# Designing a minibinder for a Rieske protein

The target is a Rieske (2Fe-2S) protein from Sphingomonas vulcanisoli.

Target sequence: MSNAFQEAWISVAAVGDVIEEKPTVAKVDEAEIAIFKIDGEYFAISNVCTHVWAPLSRGRRDGFVIACPLHWGLFDIRDGSCQGGPVDVDLASYDVRVVDERIEVRLRN

Starting minibinder sequence: RRERIFRLFREFFKEKGVEDEDDMLDYIRANASNRAFYLEIYNFVKRRLGGEELSLMEFENYFIDFMEELEARR

This is the structural model for those sequences.
């Protein structure tokens, strides 16, 4: 049972396409994922704000904090946790790795 | 389609008594934390598109574009 539920790593972007200035958005099954490159490291969180469902990729980033473009709710890019504003539900966050110049994410676990 | 949707955004605010674009931006910012505000605008626009599909995500991208245009005209 537990082995059957371990999700595979999914290739979502070329490393060269993910830049520090703006997140890359990938659609994986039903999830829309924002992939951030910060100080040479990669992070993946849901691109859908939990308050008003706005695309977080359109928001302002300051360090590890992304602000919703519609209501300025704040989330930590590293783990999806609420950091302020009118948000009270954390974003989904995803494990990320680099294999063969590709960014891979794992949707569960 | 964009210009039609932007015209509908302006009509929404006009019905609220907000015609000046600087006042529109202030009105949006004053209501930004209210989920129902965005849903009200979304439904207003959907009802006036004559059956055209408009997903919530598409609406939000248009609305972000609209806000950016309001800011750029100042």
């Amino acid at each position: 049972m537990s082995n059957a539920f371990q999700e595979a790593w999914i290739s979502v972007a070329a490393v060269g396409d993910v830049i520090e200035e703006k997140p890359t958005v990938a659609k994986v099954d039903e999830a829309e994922i924002a992939i951030f490159k910060i100080d040479g490291e990669y992070f993946a969180i849901s691109n859908v704000c939990t308050h008003v469902w706005a695309p977080l990729s359109r928001g302002r980033r300051d360090g590890f904090v992304i602000a919703c473009p519609l209501h300025w709710g704040l989330f930590d890019i590293r783990d999806g946790s609420c950091q302020g504003g009118p948000v009270d539900v954390d974003l989904a966050s995803y494990d990320v790795r680099v294999v063969d110049e590709r960014i891979e994410v794992r949707l569960r676990n | 389609r964009r210009e039609r949707i932007f015209r509908l955004f302006r009509e929404f605010f006009k019905e609220k008594g907000v015609e000046d674009e600087d006042d529109m931006l202030d009105y949006i910012r004053a209501n930004a934390s209210n989920r129902a505000f965005y849903l009200e605008i979304y439904n207003f626009v959907k009802r006036r598109l004559g059956g055209e599909e408009l997903s919530l995500m598409e609406f939000e991208n248009y609305f972000i574009d609209f806000m950016e245009e309001l800011e750029a005209r100042r």

Every structure and every verdict on binding here comes from computation rather than experimental measurement.

## 1. Ser33Ala and Glu60Arg

The first candidate pairs Ser33Ala, in a binder loop, with Glu60Arg, in helix 4, and is predicted to be harmless, with no real gain either. Removing a hydroxyl and reversing a charge leave the binder, like the starting design, without a reliable placement on the target. The starting design remains the template, the best design so far, on which each candidate is built and against which it is judged.

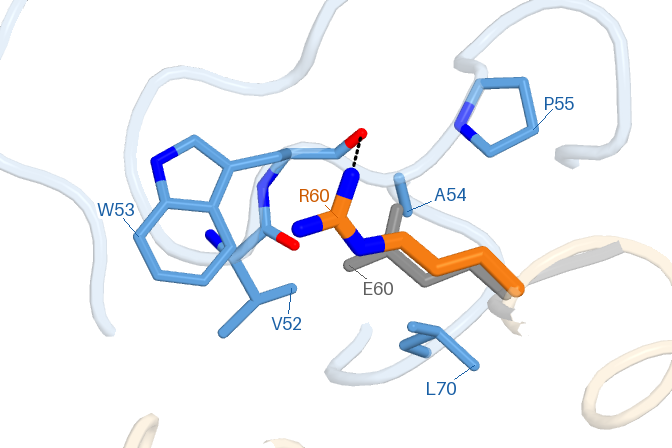
Glu60Arg near target Val52, Trp53, Pro55 and Leu70, with the old side chain in gray, the new one in orange and target residues in blue. The close-ups each come from a single predicted structure, whose polar contacts are dashed; the text goes by what most predictions agree on, which may be fewer bonds.

## 2. Ala32Trp

Ala32Trp, in a binder loop, is predicted to be harmful. A large aromatic ring replaces a methyl group, but neither version settles convincingly on the target, so contacts cannot explain the decline. Ala32 stays.

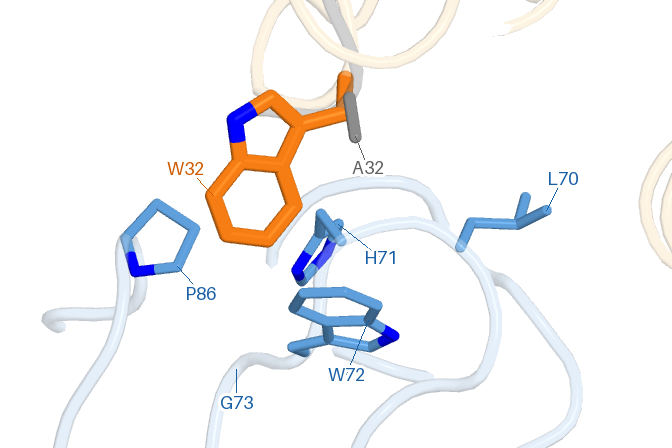
Ala32Trp with target Leu70, His71, Trp72 and Pro86.

## 3. Glu60Leu

The prediction for Glu60Leu, in helix 4, is that it is strongly helpful. The binder now takes up a well-defined position, with Leu60 resting against target Trp53. Leucine can cover an indole ring without the cost of stripping water from a charge, which may explain why it does what neither glutamate nor arginine does here. This candidate becomes the template.

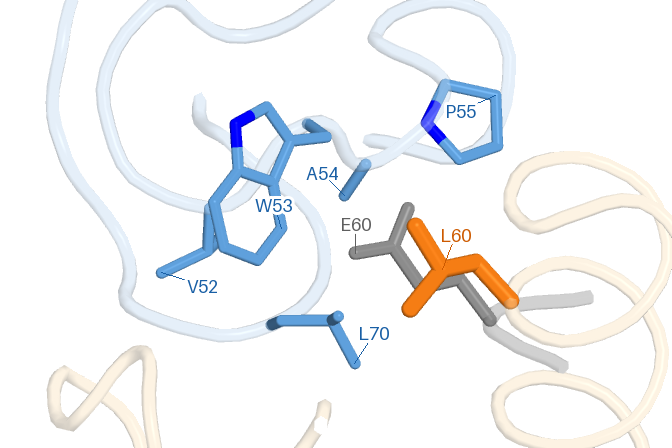
Glu60Leu beside target Val52, Trp53, Ala54, Pro55 and Leu70.

## 4. Leu56Trp and Met57Asn

Together, the helix 4 swaps Leu56Trp and Met57Asn are predicted to be very harmful. Trp56 keeps the leucine's contact with target Trp53 and adds a hydrogen bond to the backbone of target Val52, but Asn57 gives up the methionine's contact with target Pro55.

Binder Arg35, Leu39 and Leu60 all lose their packing against Trp53, while Arg35 picks up target Val52 and binder Met67 reaches target Trp72. The bulky ring may displace its neighbours, or the shorter, polar asparagine may loosen the helix's hold. Both swaps are dropped.

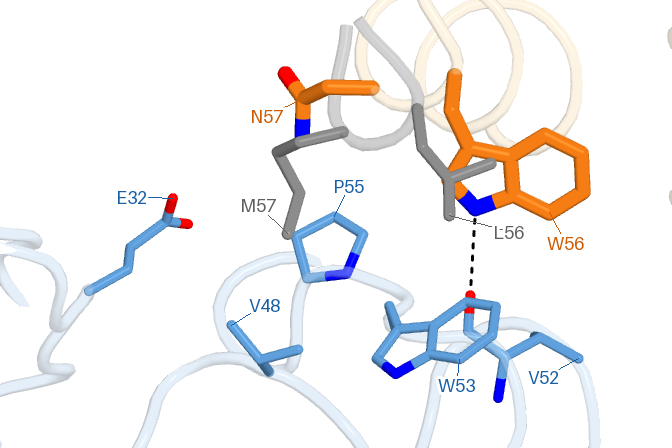
Leu56Trp and Met57Asn with target Glu32, Val48, Val52, Trp53 and Pro55.

## 5. Arg35Tyr

Arg35Tyr, in helix 3, is also predicted to be very harmful. The arginine hydrogen-bonds to both the backbone and side chain of target His51, and lies against that residue and target Trp53. Tyrosine retains only the Trp53 contact. Its rigid ring and hydroxyl apparently cannot stand in for a flexible chain tipped with several hydrogen-bond donors, and Arg35 is kept.

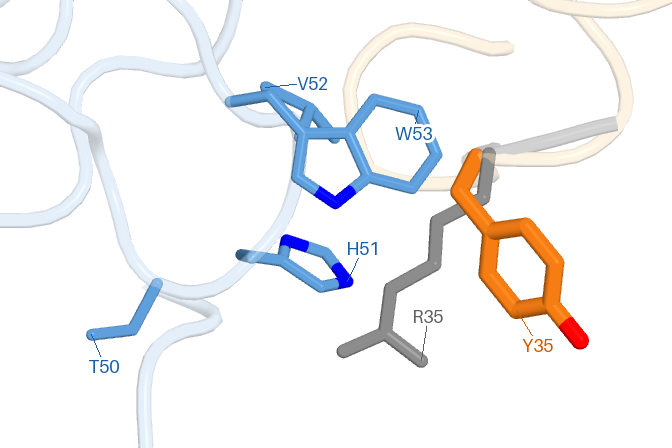
Arg35Tyr near target Thr50, His51, Val52 and Trp53.

## 6. Tyr38Phe and Asp65Glu

This candidate combines Tyr38Phe in helix 3 with Asp65Glu in helix 4, a pairing predicted to be severely harmful. In the template, Tyr38 sits against target Val52 and Leu70, and Asp65 forms a salt bridge with target Arg58. After the swaps, the binder has no dependable placement. Both look conservative, removing a hydroxyl and adding a methylene, yet either or both could be responsible. Neither is kept.

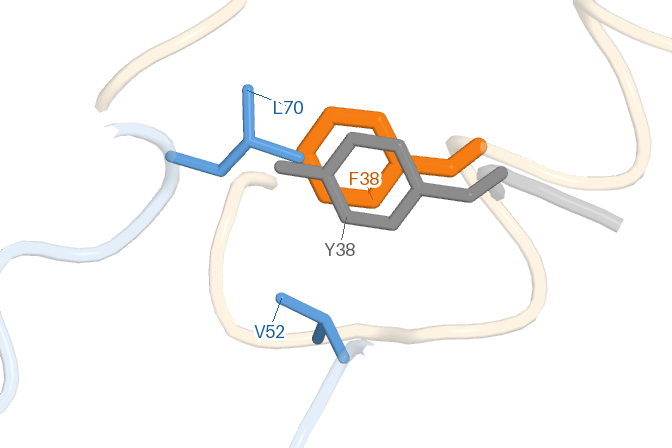
Tyr38Phe with target Val52 and Leu70.

## 7. Leu39Phe and Leu60Gln

Leu39Phe in helix 3 and Leu60Gln in helix 4 are jointly predicted to be very harmful. Phe39 still meets target Trp53, but Gln60 leaves that ring, touching target Leu70 and hydrogen-bonding to the backbone of target Val52.

Other contacts shift too. Binder Tyr38 trades its packing on Val52 for a hydrogen bond to the Leu70 backbone, and binder Met57 loses target Pro55. The new bonds may be poor compensation for lost nonpolar packing, though the swaps cannot be judged separately. The template keeps both leucines.

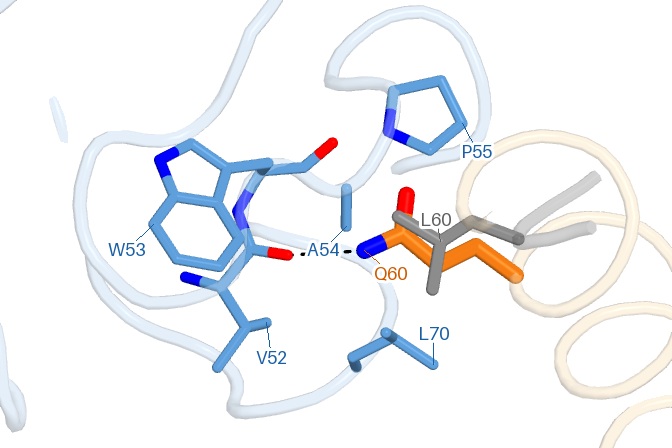
Leu60Gln among target Val52, Trp53, Ala54, Pro55 and Leu70.

## 8. Phe6Leu and Met67Lys

Phe6Leu in helix 1, together with Met67Lys in helix 4, is predicted to be helpful. Binder position 6 has no lasting contact with the target before or after. Met67 only grazes target Leu70, and Lys67 brushes both Leu70 and target Pro69.

Such faint contacts do little to explain the gain. Lysine may suit a partly exposed rim, or leucine may alter the binder's own packing. Both swaps enter the template.

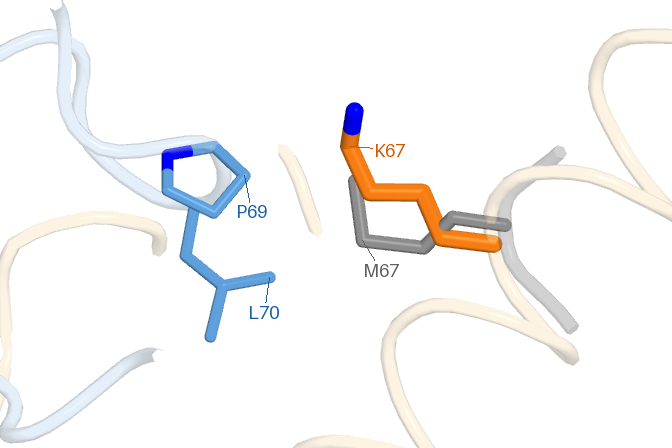
Met67Lys next to target Pro69 and Leu70.

## 9. Ile64Trp

Ile64Trp, in helix 4, is predicted to be highly harmful. The isoleucine nestles among target Pro55, Arg58, Pro69 and Leu70, whereas the tryptophan version finds no reliable position on the target. Both side chains are hydrophobic, so the likely problem is that the ring is too large for the space. The swap is discarded.

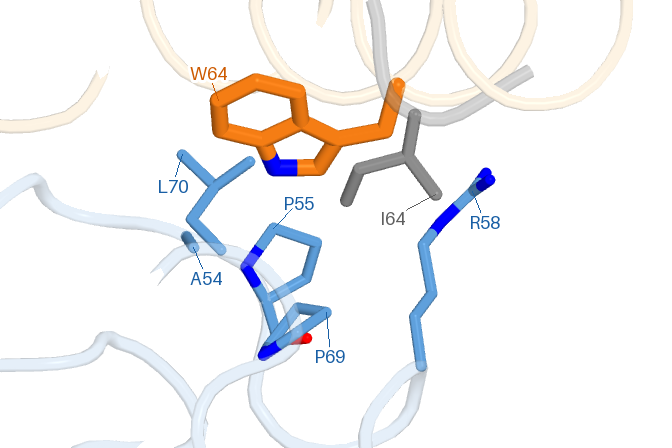
Ile64Trp with target Ala54, Pro55, Arg58, Pro69 and Leu70.

## 10. Ile64Asp

At the same binder position, Ile64Asp is likewise predicted to be highly harmful. The well-defined binding mode disappears again. Although target Arg58 offers a positive charge nearby, the prolines and leucine around it are nonpolar and probably accommodate a carboxylate poorly. Taken with the tryptophan result, this suggests that both size and hydrophobicity matter. Ile64 stays.

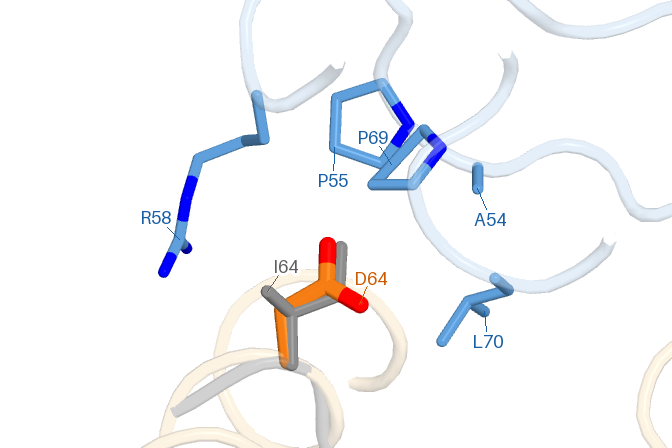
Ile64Asp, laid onto the template's pose, with target Pro55, Arg58, Pro69 and Leu70.

## 11. Arg29Tyr

A swap in helix 2, Arg29Tyr, is predicted to be helpful. The arginine makes no persistent contact with the target, while the tyrosine lies against Trp72, on a target strand. Binder Lys67 also settles more firmly against target Leu70. Aromatic rings pack well together, and this pair plausibly extends the interface using a previously idle position. The candidate is the new template.

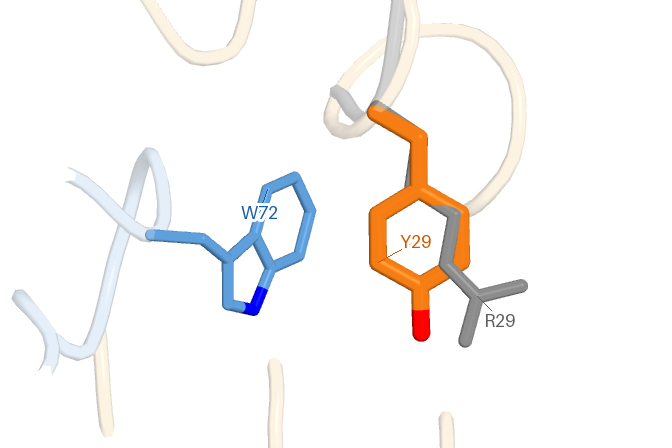
Arg29Tyr beside target Trp72.

## 12. Leu60Phe

Leu60Phe, in helix 4, is predicted to be harmful. Phenylalanine keeps the leucine's contact with target Trp53 and also reaches target Ala54, Pro55 and Leu70. Touching more residues need not mean fitting better: the broad, rigid ring may crowd a space that suits leucine. The template retains Leu60.

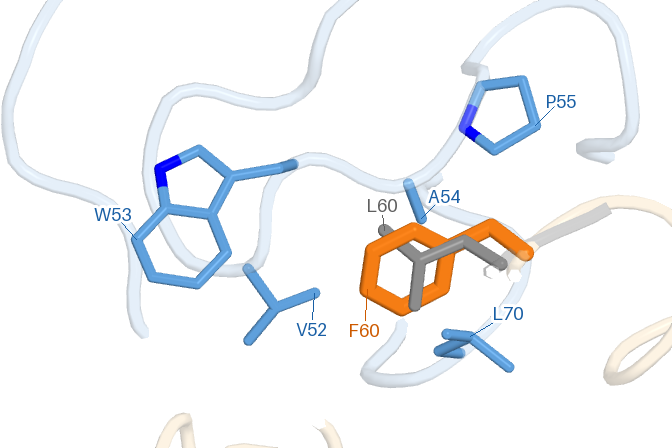
Leu60Phe with target Val52, Trp53, Ala54, Pro55 and Leu70.

## 13. Arg35Ala and Met57Gln

Combining Arg35Ala in helix 3 with Met57Gln in helix 4 is predicted to be very harmful. Ala35 still touches target Trp53 but loses all of the arginine's interactions with target His51. Gln57 hydrogen-bonds to the Trp53 backbone, in place of the methionine's packing against target Glu32, Val48 and Pro55. Binder Ser33 also comes away from target His71.

The loss at His51 echoes Arg35Tyr, but the polar residue at binder position 57 may share the blame. Neither swap goes forward.

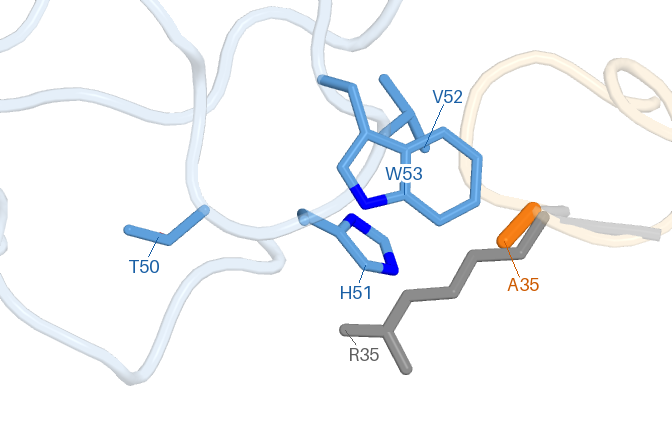
Arg35Ala near target Thr50, His51, Val52 and Trp53.

## 14. Tyr29Met and Leu60Trp

The candidate carrying Tyr29Met in helix 2 and Leu60Trp in helix 4 is predicted to be severely harmful. Met29 fails to hold the tyrosine's contact with target Trp72. Trp60 spreads from target Trp53 onto Ala54, Pro55 and Leu70, and hydrogen-bonds to the Trp53 backbone.

Meanwhile, binder Ile64 loses Leu70, binder Ser33 loses target His71, and binder Arg35 loses its hydrogen bond to the side chain of target His51. Crowding at position 60 would agree with the phenylalanine result, though the missing tyrosine probably costs something too. The template is unchanged.

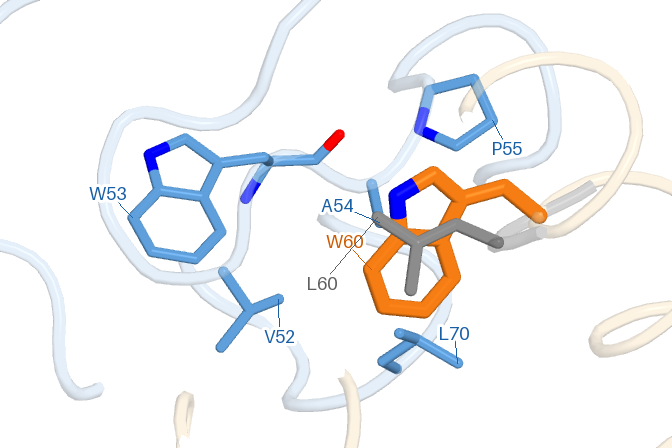
Leu60Trp among target Val52, Trp53, Ala54, Pro55 and Leu70.

## 15. Asn61Asp and Ile64Val

Asn61Asp and Ile64Val, both in helix 4, are predicted to be harmful as a pair. Asp61 turns the asparagine's side-chain hydrogen bond with target Arg58 into a salt bridge and keeps the backbone bond. Val64 touches the same target residues as isoleucine, and binder Leu60 and Phe63 gain contacts with target Ala54 and Leu70, respectively.

These contacts do not account for the decline. Valine may fill its space less completely, or another acid near binder Asp65 may be unfavorable. Both swaps are set aside.

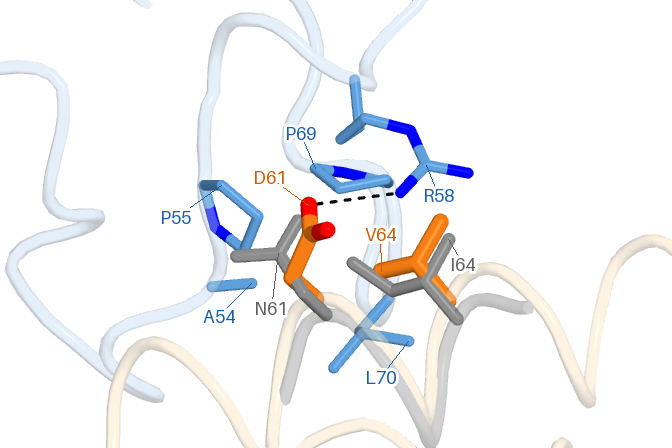
Asn61Asp and Ile64Val with target Pro55, Arg58, Pro69 and Leu70.

## 16. Leu56Val

Shortening a helix 4 side chain with Leu56Val is predicted to be harmful. Leucine reaches target Trp53, but valine makes no stable contact with the target, and binder Ser33 slips off target His71. Valine is probably too short, and its branching near the backbone also suits a helix less well. Leu56 remains.

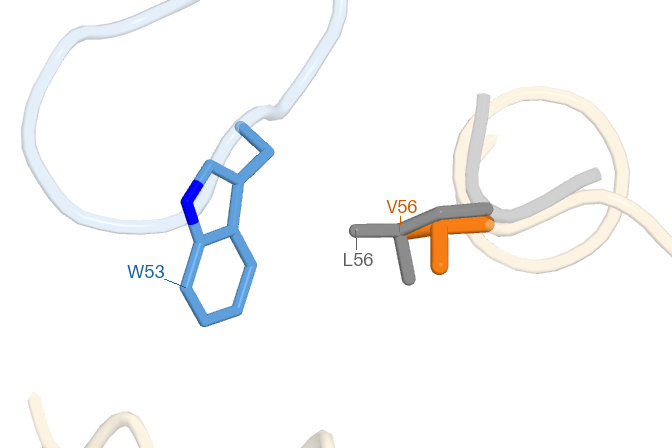
Leu56Val beside target Trp53.

## 17. Tyr38Ile

For Tyr38Ile, in helix 3, the predicted effect is harmful. Tyrosine spans target Val52 and Leu70, while isoleucine keeps Val52 and trades Leu70 for target Trp53. Binder Ala32 shifts from target His71 to Leu70, which binder Phe63 now also touches, and binder Arg35 loses its hydrogen bond to the side chain of target His51. The tyrosine's length and shape may help keep these neighbours aligned, and it stays in the template.

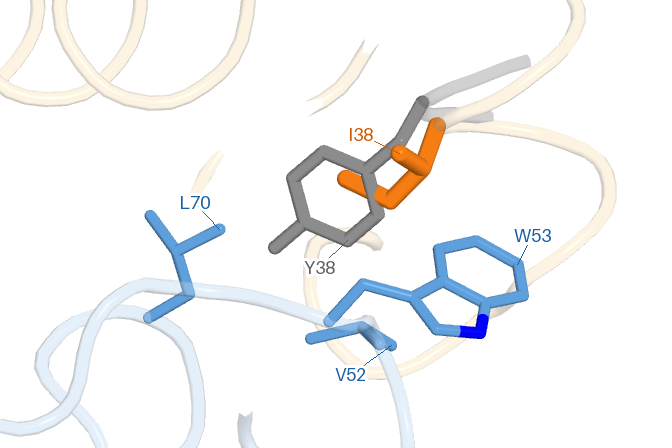
Tyr38Ile with target Val52, Trp53 and Leu70.

## 18. Ser33Ile and Asp65Gln

The loop swap Ser33Ile and the helix 4 swap Asp65Gln are together predicted to be very harmful. Ile33 preserves the serine's backbone hydrogen bond to target His51 and its contact with target Pro86, but loses target His71. Neutral Gln65 only skims target Arg58, where aspartate forms a salt bridge. Binder Arg35 again loses its bond to the His51 side chain. Added bulk in the loop and the missing charge could each contribute, and neither swap is adopted.

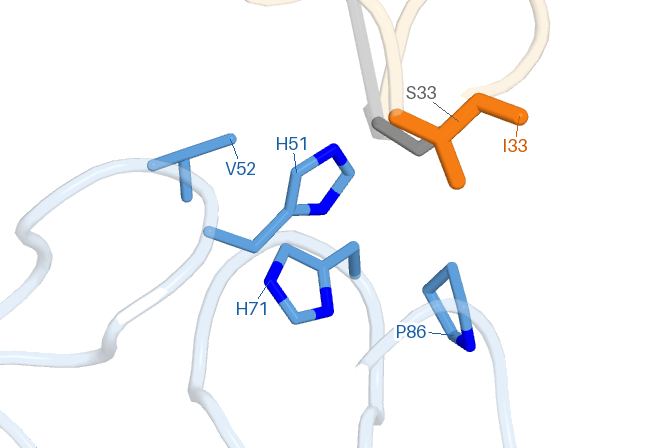
Ser33Ile near target His51, Val52, His71 and Pro86.

## The best design

The best design is candidate 11, which carries Phe6Leu, Arg29Tyr, Glu60Leu and Met67Lys. It has a confidently modelled interface and is predicted to bind far better than the starting design.

Final sequence: RRERILRLFREFFKEKGVEDEDDMLDYIYANASNRAFYLEIYNFVKRRLGGEELSLMEFLNYFIDFKEELEARR

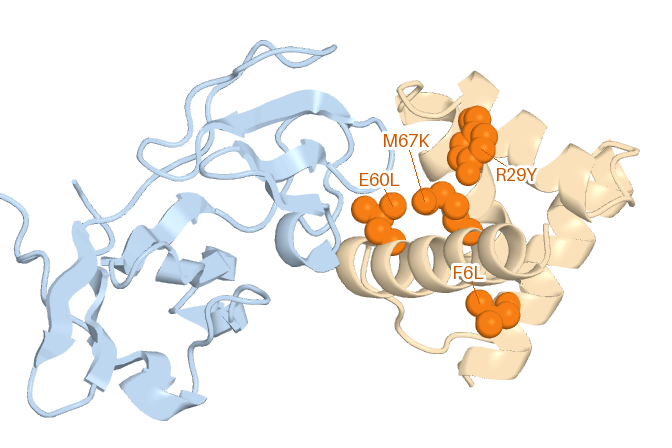
The final complex, with the target in pale blue, the binder in pale orange and the side chains that differ from the start as orange spheres.

## What this target wants

The predictions favor medium-sized nonpolar side chains against the target's loops. Binder Leu39, Leu56 and Leu60 gather around target Trp53, with Leu60 giving the largest gain. Binder Met57 covers target Val48 and Pro55, and binder Ile64 fits among target Pro55, Arg58, Pro69 and Leu70. Tyrosine is favored at binder position 38, across target Val52 and Leu70, and at position 29, against target Trp72.

The favored polar contacts centre on target His51 and Arg58. His51 hydrogen-bonds with binder Arg35 and the backbone of binder Ser33. Arg58 hydrogen-bonds with binder Asn61 and forms salt bridges with binder Asp65 and Glu68. Support for Ser33, Leu39, Met57, Asn61 and Asp65 rests on contacts and paired swaps, and Glu68 is untested, so their individual importance is less certain.

The predictions argue against charges or large rings at binder positions 60 and 64, against shortening Leu56, and against replacing Arg35 or Tyr38. They also disfavor trading nonpolar packing for a new hydrogen bond, or adding bulk merely to touch more of the target.